# Side-chain changes in a minibinder for maize Globulin-1 S

The target was the Cupin type-1 domain of Globulin-1 S allele from Zea mays.

Target sequence: YVFDRRSFRRVVRSEQGSLRVLRPFDEVSRLLRGIRDYRVAVLEANPRSFVVPSHTDAHCIGYVAEGEGVVTTIENGERRSYTIKQGHVFVAPAGAVTYLANTDGRKKLVITKILHTISVPGEFQFFFGPGGRNPESFLSSFSKSIQRAAYKTSSDRLE

Starting minibinder: MTISINEAKFLILLMESQYFGLSEEKVEDFMDLLSKQGKEISLDELKELLFFFLKNNNDYSDISKEDFDKIFFIFSDFLQTMKKYQ

Every structure and every shift in binding described here was computed, not measured.

Round 1. Carrying F78I, the predicted complex appeared far less stable than the template, our best design so far. F78, in the binder's fourth helix, had rested against target F50, V51, V52, P53 and Y99. With isoleucine, no reliable binding position emerged, suggesting that this broad hydrophobic patch needed more than a short, branched side chain.

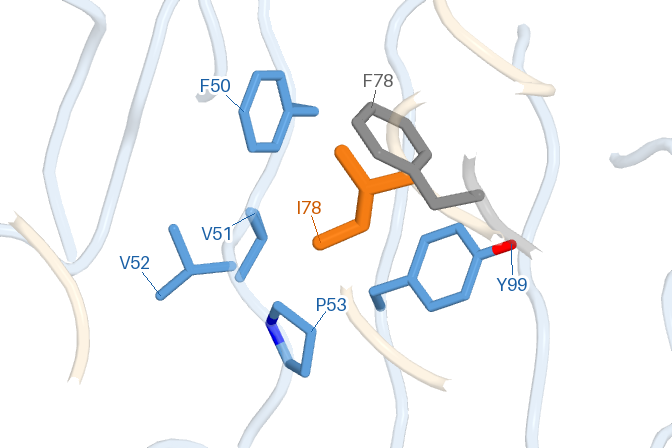
F78I beside target F50, V51, V52, P53 and Y99, with the old side chain gray, the new one orange and target residues blue. These views use one predicted model apiece and draw its polar contacts as dashes; the text follows the consensus of the predictions, so the two can differ.

Round 2. Under Q18S/F78M/Q86H, predicted affinity moved downward. In the first helix, serine kept Q18's contact with target V52 but lost F128. Methionine covered F78's patch except for V51, and histidine gave up the terminal Q86's hydrogen bond to the backbone of target S154. The binder also shifted, and we could not separate these effects.

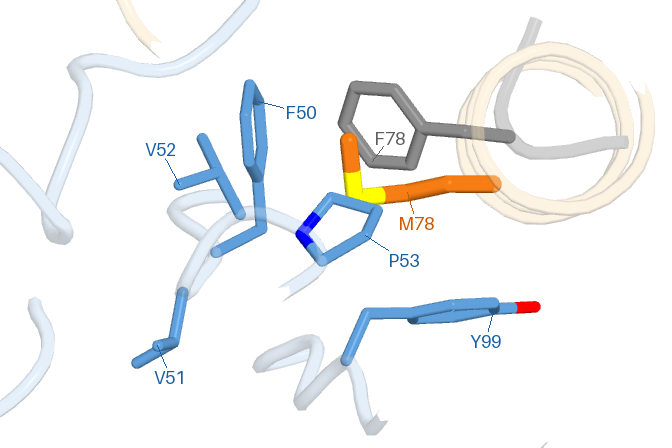
F78M beside target F50, V51, V52, P53 and Y99.

Round 3. D77T probably lowered affinity sharply, according to the prediction. D77, in the fourth helix, had formed a salt bridge with target R79 and hydrogen bonds with Y99. Threonine is neutral and cannot make that bridge, which may be why the binder's placement became uncertain.

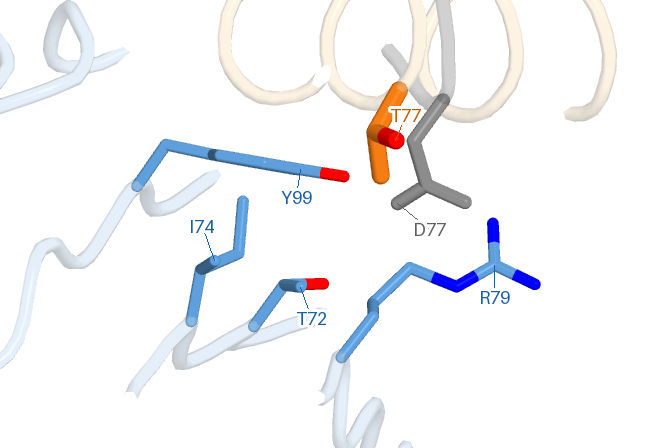
D77T beside target T72, I74, R79 and Y99.

Round 4. Next came Q18N/F73A/F78Y; relative to the template, predicted binding deteriorated. Asparagine shortened the side chain facing target V52 and F128, alanine removed the ring lying against target I74 and R79, and tyrosine brought a hydroxyl to F78's hydrophobic patch. Without a dependable complex, we could not single out a cause.

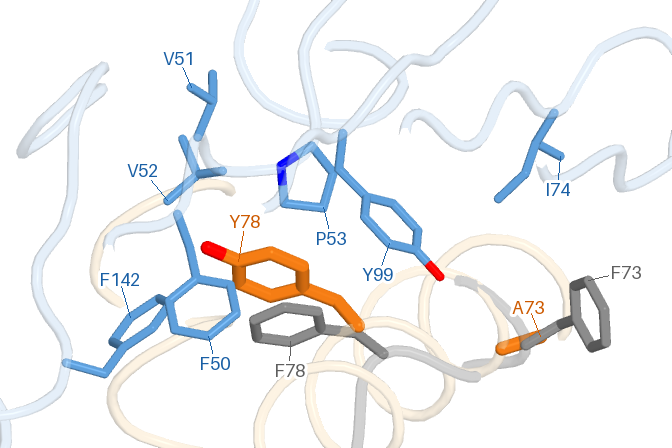
F78Y and F73A beside target F50, V52, P53, I74 and Y99.

Round 5. With M82D, the binder was expected to hold the target far less avidly. M82, late in the fourth helix, had leaned on target F50, and the variant found no convincing position. A short, charged side chain was probably a poor partner for that aromatic ring.

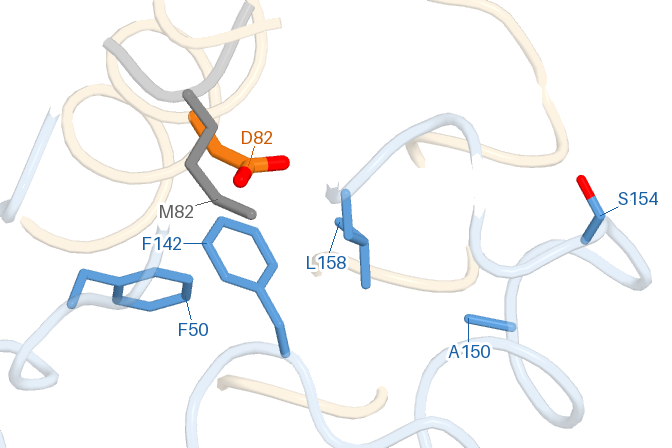
M82D beside target F50, F142, A150, S154 and L158.

Round 6. Carrying Q18I/D77Y/M82L, the modelled complex appeared much less stable. Branched hydrophobic residues replaced those touching target V52, F128 and F50, and no trustworthy arrangement emerged. Losing D77's salt bridge to target R79 might have been enough, given round 3, although the other changes could have contributed.

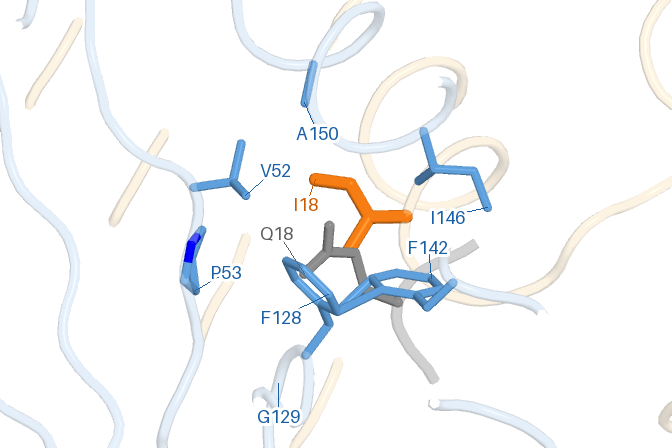
Q18I beside target V52, P53, F128 and G129.

Round 7. Under F73L/I74R, computed affinity fell steeply. Binder F73 had touched target I74 and R79, while binder I74 had nestled among target P53, I74, V97 and P130. The new complex was too uncertain to read. Arginine's charge plausibly clashed with that nonpolar pocket, though losing the neighboring ring may also have mattered.

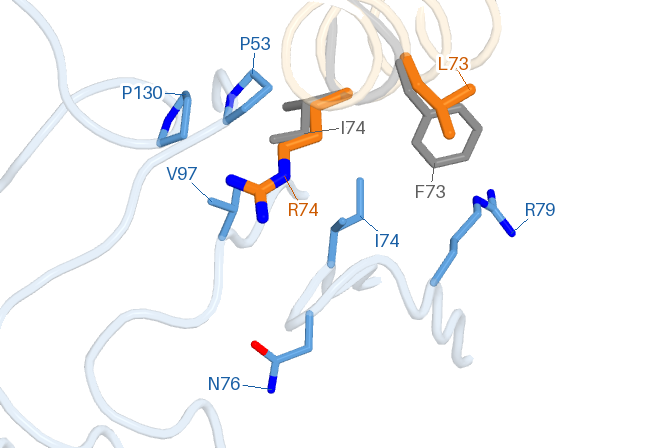
I74R and F73L, laid onto the earlier design's pose, beside target P53, I74, R79, V97 and P130.

Round 8. F75I probably reduced affinity in the prediction. F75, in the fourth helix, had lain against target P53, which isoleucine only grazed. Binder Y19 also lost target G132, although Q86 gained a hydrogen bond to target R48. Aromatic rings stack well against proline, so the ring was likely useful here.

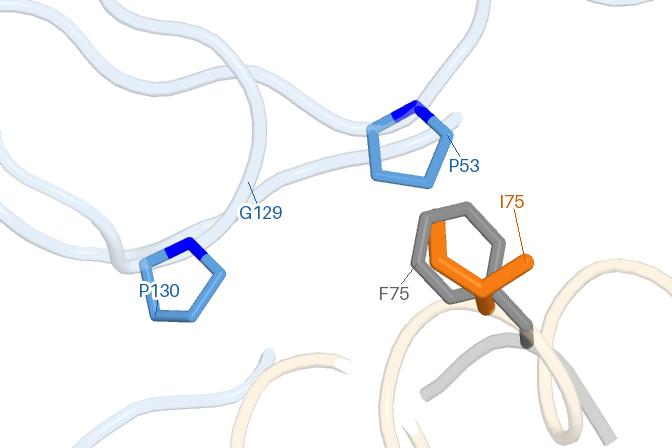
F75I beside target P53, G129 and P130.

Round 9. We then had E7R/Q86I; predicted binding worsened against the template. E7, in the first helix, had just brushed target R157, whereas arginine made no lasting contact. Isoleucine lost Q86's hydrogen bond to target S154, and binder F78 slipped off target V51. Like charges near R157 or the missing polar terminal side chain could have been responsible.

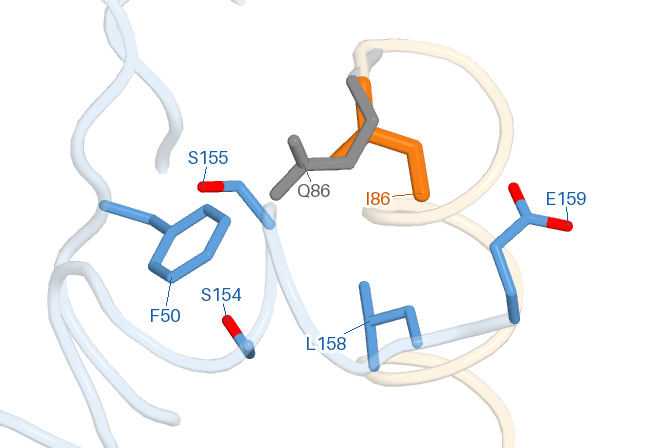
Q86I beside target F50, S154, S155, L158 and E159.

Round 10. With E7K/Y60F/F78Y, the binder might well bind less avidly, the prediction suggested. Lysine stayed clear of the target, while phenylalanine preserved the contact between the binder's loop and target R133. Tyrosine retained all of F78's partners, and binder F10 even gained target L158. These contacts did not explain the decline.

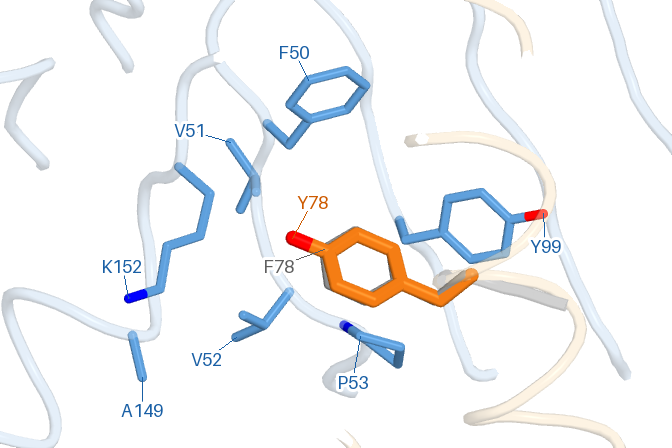
F78Y beside target F50, V51, V52, P53 and Y99.

Round 11. Carrying D59E/D77Y, the predicted complex appeared far less stable. D59, in a binder loop, had only skimmed target R133, and glutamate preserved its charge. Tyrosine, however, removed the acid paired with target R79, making it the likelier reason that the binder had no well-defined position.

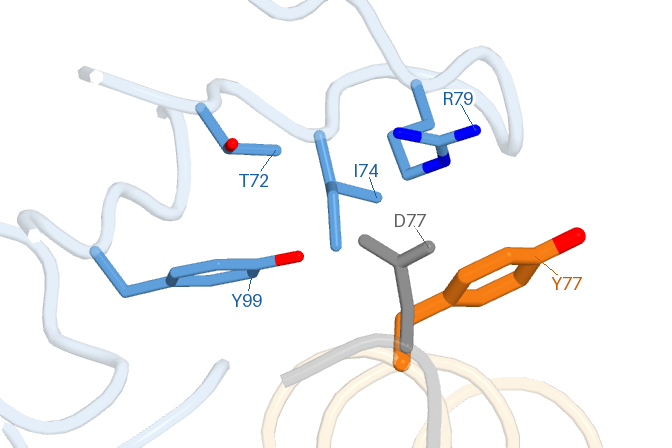
D77Y beside target T72, I74, R79 and Y99.

Round 12. Under F10I/F78W/Q86V, modelled affinity dropped sharply. F10, in the first helix, had touched target A149 and A150, and Q86 had hydrogen-bonded to target S154; both became branched aliphatic residues. Tryptophan may have been too bulky for F78's patch, but no credible complex emerged to confirm that.

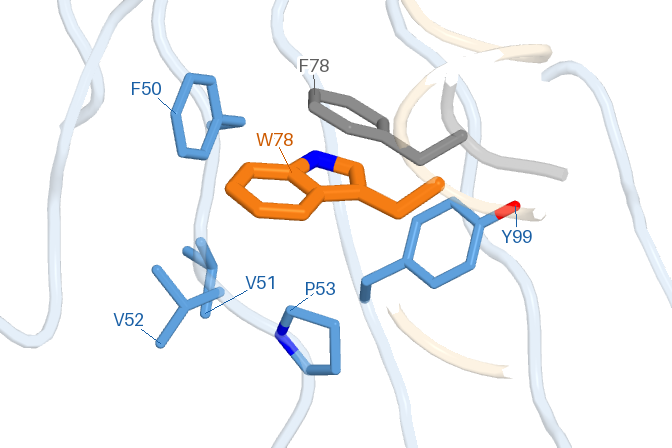
F78W beside target F50, V51, V52, P53 and Y99.

Round 13. By the calculation, I74Q probably lowered affinity. Glutamine kept target V97 but lost target P53, I74 and P130. The binder shifted, its first helix gaining contacts at target S145, A149 and A150 while losing V52 and G132. Together with round 7, this suggested that the pocket preferred a nonpolar occupant.

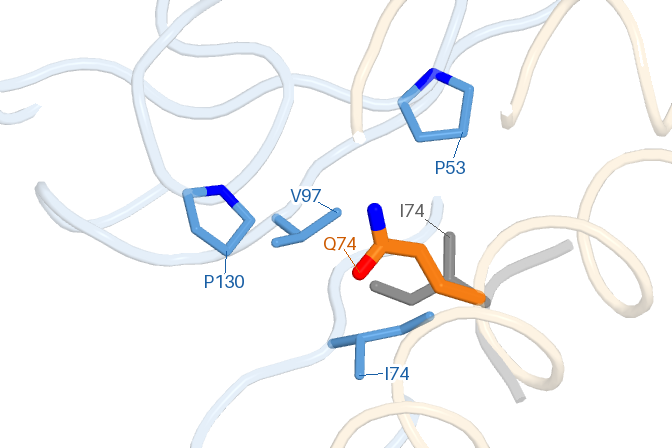
I74Q beside target P53, I74, V97 and P130.

Round 14. The next variant was F10A/Y85W; relative to the template, computed binding deteriorated. Alanine lost target A150 and scarcely reached A149. At the end of the fourth helix, tryptophan kept target V70 and T103 and added F50, but lost the hydrogen bond from Y85's backbone to target R48. The binder moved, and D77's backbone released target Y99. Either change could have caused the decline.

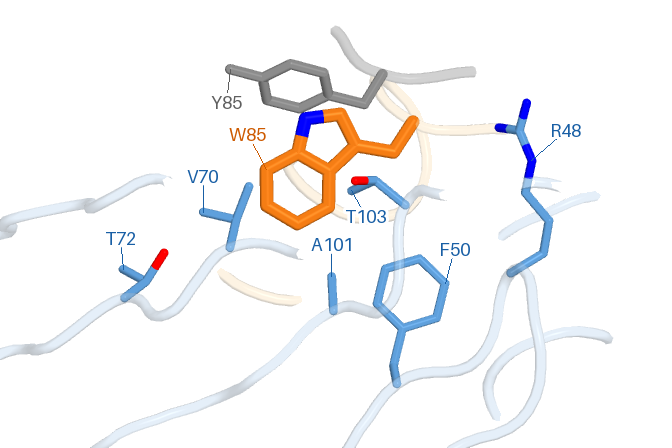
Y85W beside target R48, F50, V70 and T103.

Round 15. With E7S/E25K/I63L, the binder was predicted to bind more avidly, and this became the template. Where E7 had brushed target R157, the small serine hydrogen-bonded to the backbone of E159. Binder K83 and Q86 gained hydrogen bonds to the backbone at target E159 and L158, and F10 reached L158. Neither K25, in the second helix, nor the loop residue L63 touched the target steadily. Serine was thus the plausible contributor, though it was never tested alone.

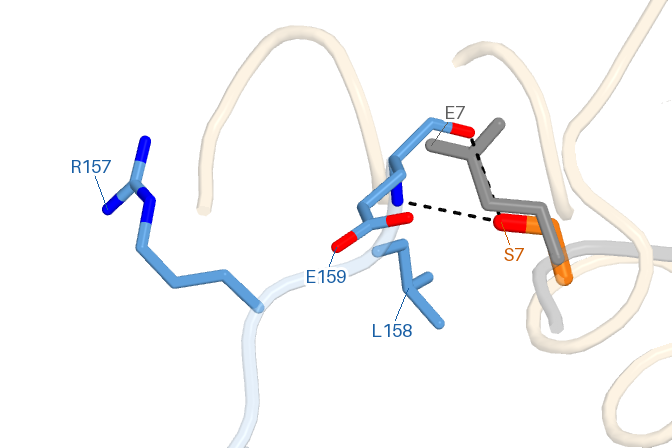
E7S beside target R157, L158 and E159.

Round 16. Carrying D77L/L79V, the computed complex appeared much less stable than the new template. Leucine could not replace D77's salt bridge to target R79, and valine shortened a fourth-helix side chain that had met target L158. The binder's placement became unreliable, as with the earlier replacements of D77.

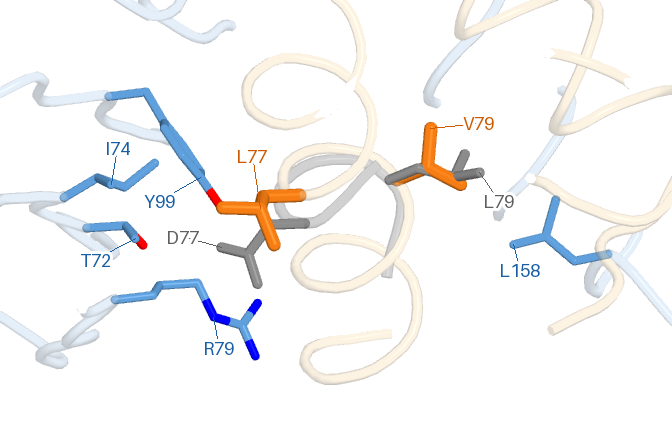
D77L and L79V beside target T72, I74, R79, Y99 and L158.

Round 17. Under Y19Q/D67E, predicted affinity moved upward, and both changes entered the template. Y19, in the first helix, had lain along target P130 and G131. Glutamine kept P130 and hydrogen-bonded to the backbone of target F128, while its own backbone paired with that of R133. A flexible amide may have suited the exposed backbone beside this glycine-rich loop. Position 67, in the fourth helix, had no steady contact before or after, but an indirect effect remained possible.

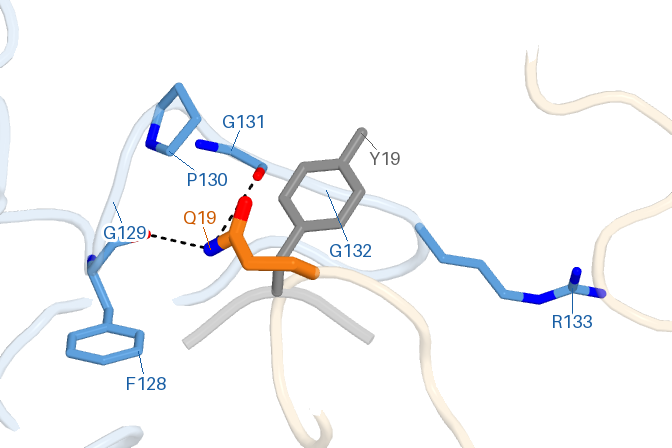
Y19Q beside target F128, G129, P130, G131, G132 and R133.

Round 18. F75Y probably boosted affinity, according to the prediction, and was kept. In the template, F75 had touched target P53, F128 and G129. Tyrosine lost F128 but retained the others and hydrogen-bonded to the backbone of G129, so it likely added a polar anchor while keeping the useful ring. Binder L63 now touched target R133, E67 formed a salt bridge with it, and Q19's backbone paired with that of target N134.

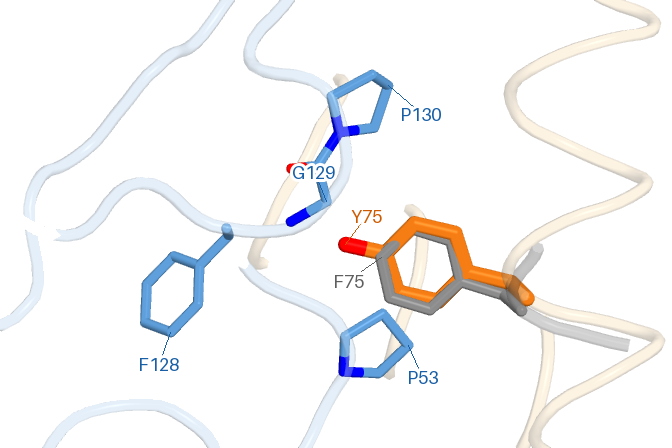
F75Y beside target P53, F128, G129 and P130.

The best design overall carried E7S/Y19Q/E25K/I63L/D67E/F75Y. It was predicted to bind far better than the starting design, with a confidently modelled interface.

Final minibinder: MTISINSAKFLILLMESQQFGLSEKKVEDFMDLLSKQGKEISLDELKELLFFFLKNNNDYSDLSKEEFDKIFFIYSDFLQTMKKYQ

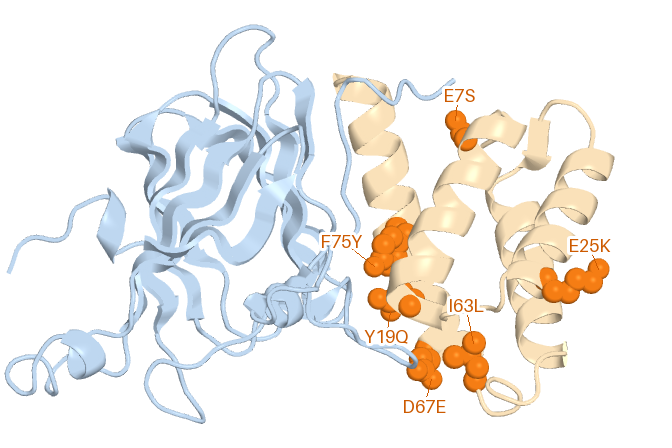
The final complex, with the target pale blue, the binder pale orange and side chains that differ from the start as orange spheres.

So what did this target want? The predictions favored a largely hydrophobic fourth helix with a charged anchor: binder I74 in the pocket by target P53 and V97, F78 across target F50 to P53, M82 against target F50, and D77 paired with target R79 and Y99. At binder position 75 they favored an aromatic ring, ideally with a hydroxyl for the backbone of target G129.

Around that core, they favored polar side chains able to reach the target's backbone, namely binder S7, Q19 and Q86, although the evidence came from combined changes. Binder D62 and E67 supplied acids for target R133.

The predictions argued against removing the acid at binder position 77, putting polar or charged residues at 74, placing an acid at 82, or trading the rings at 75 and 78 for isoleucine. Less certainly, they discouraged basic residues at 7 and any replacement tried for F78.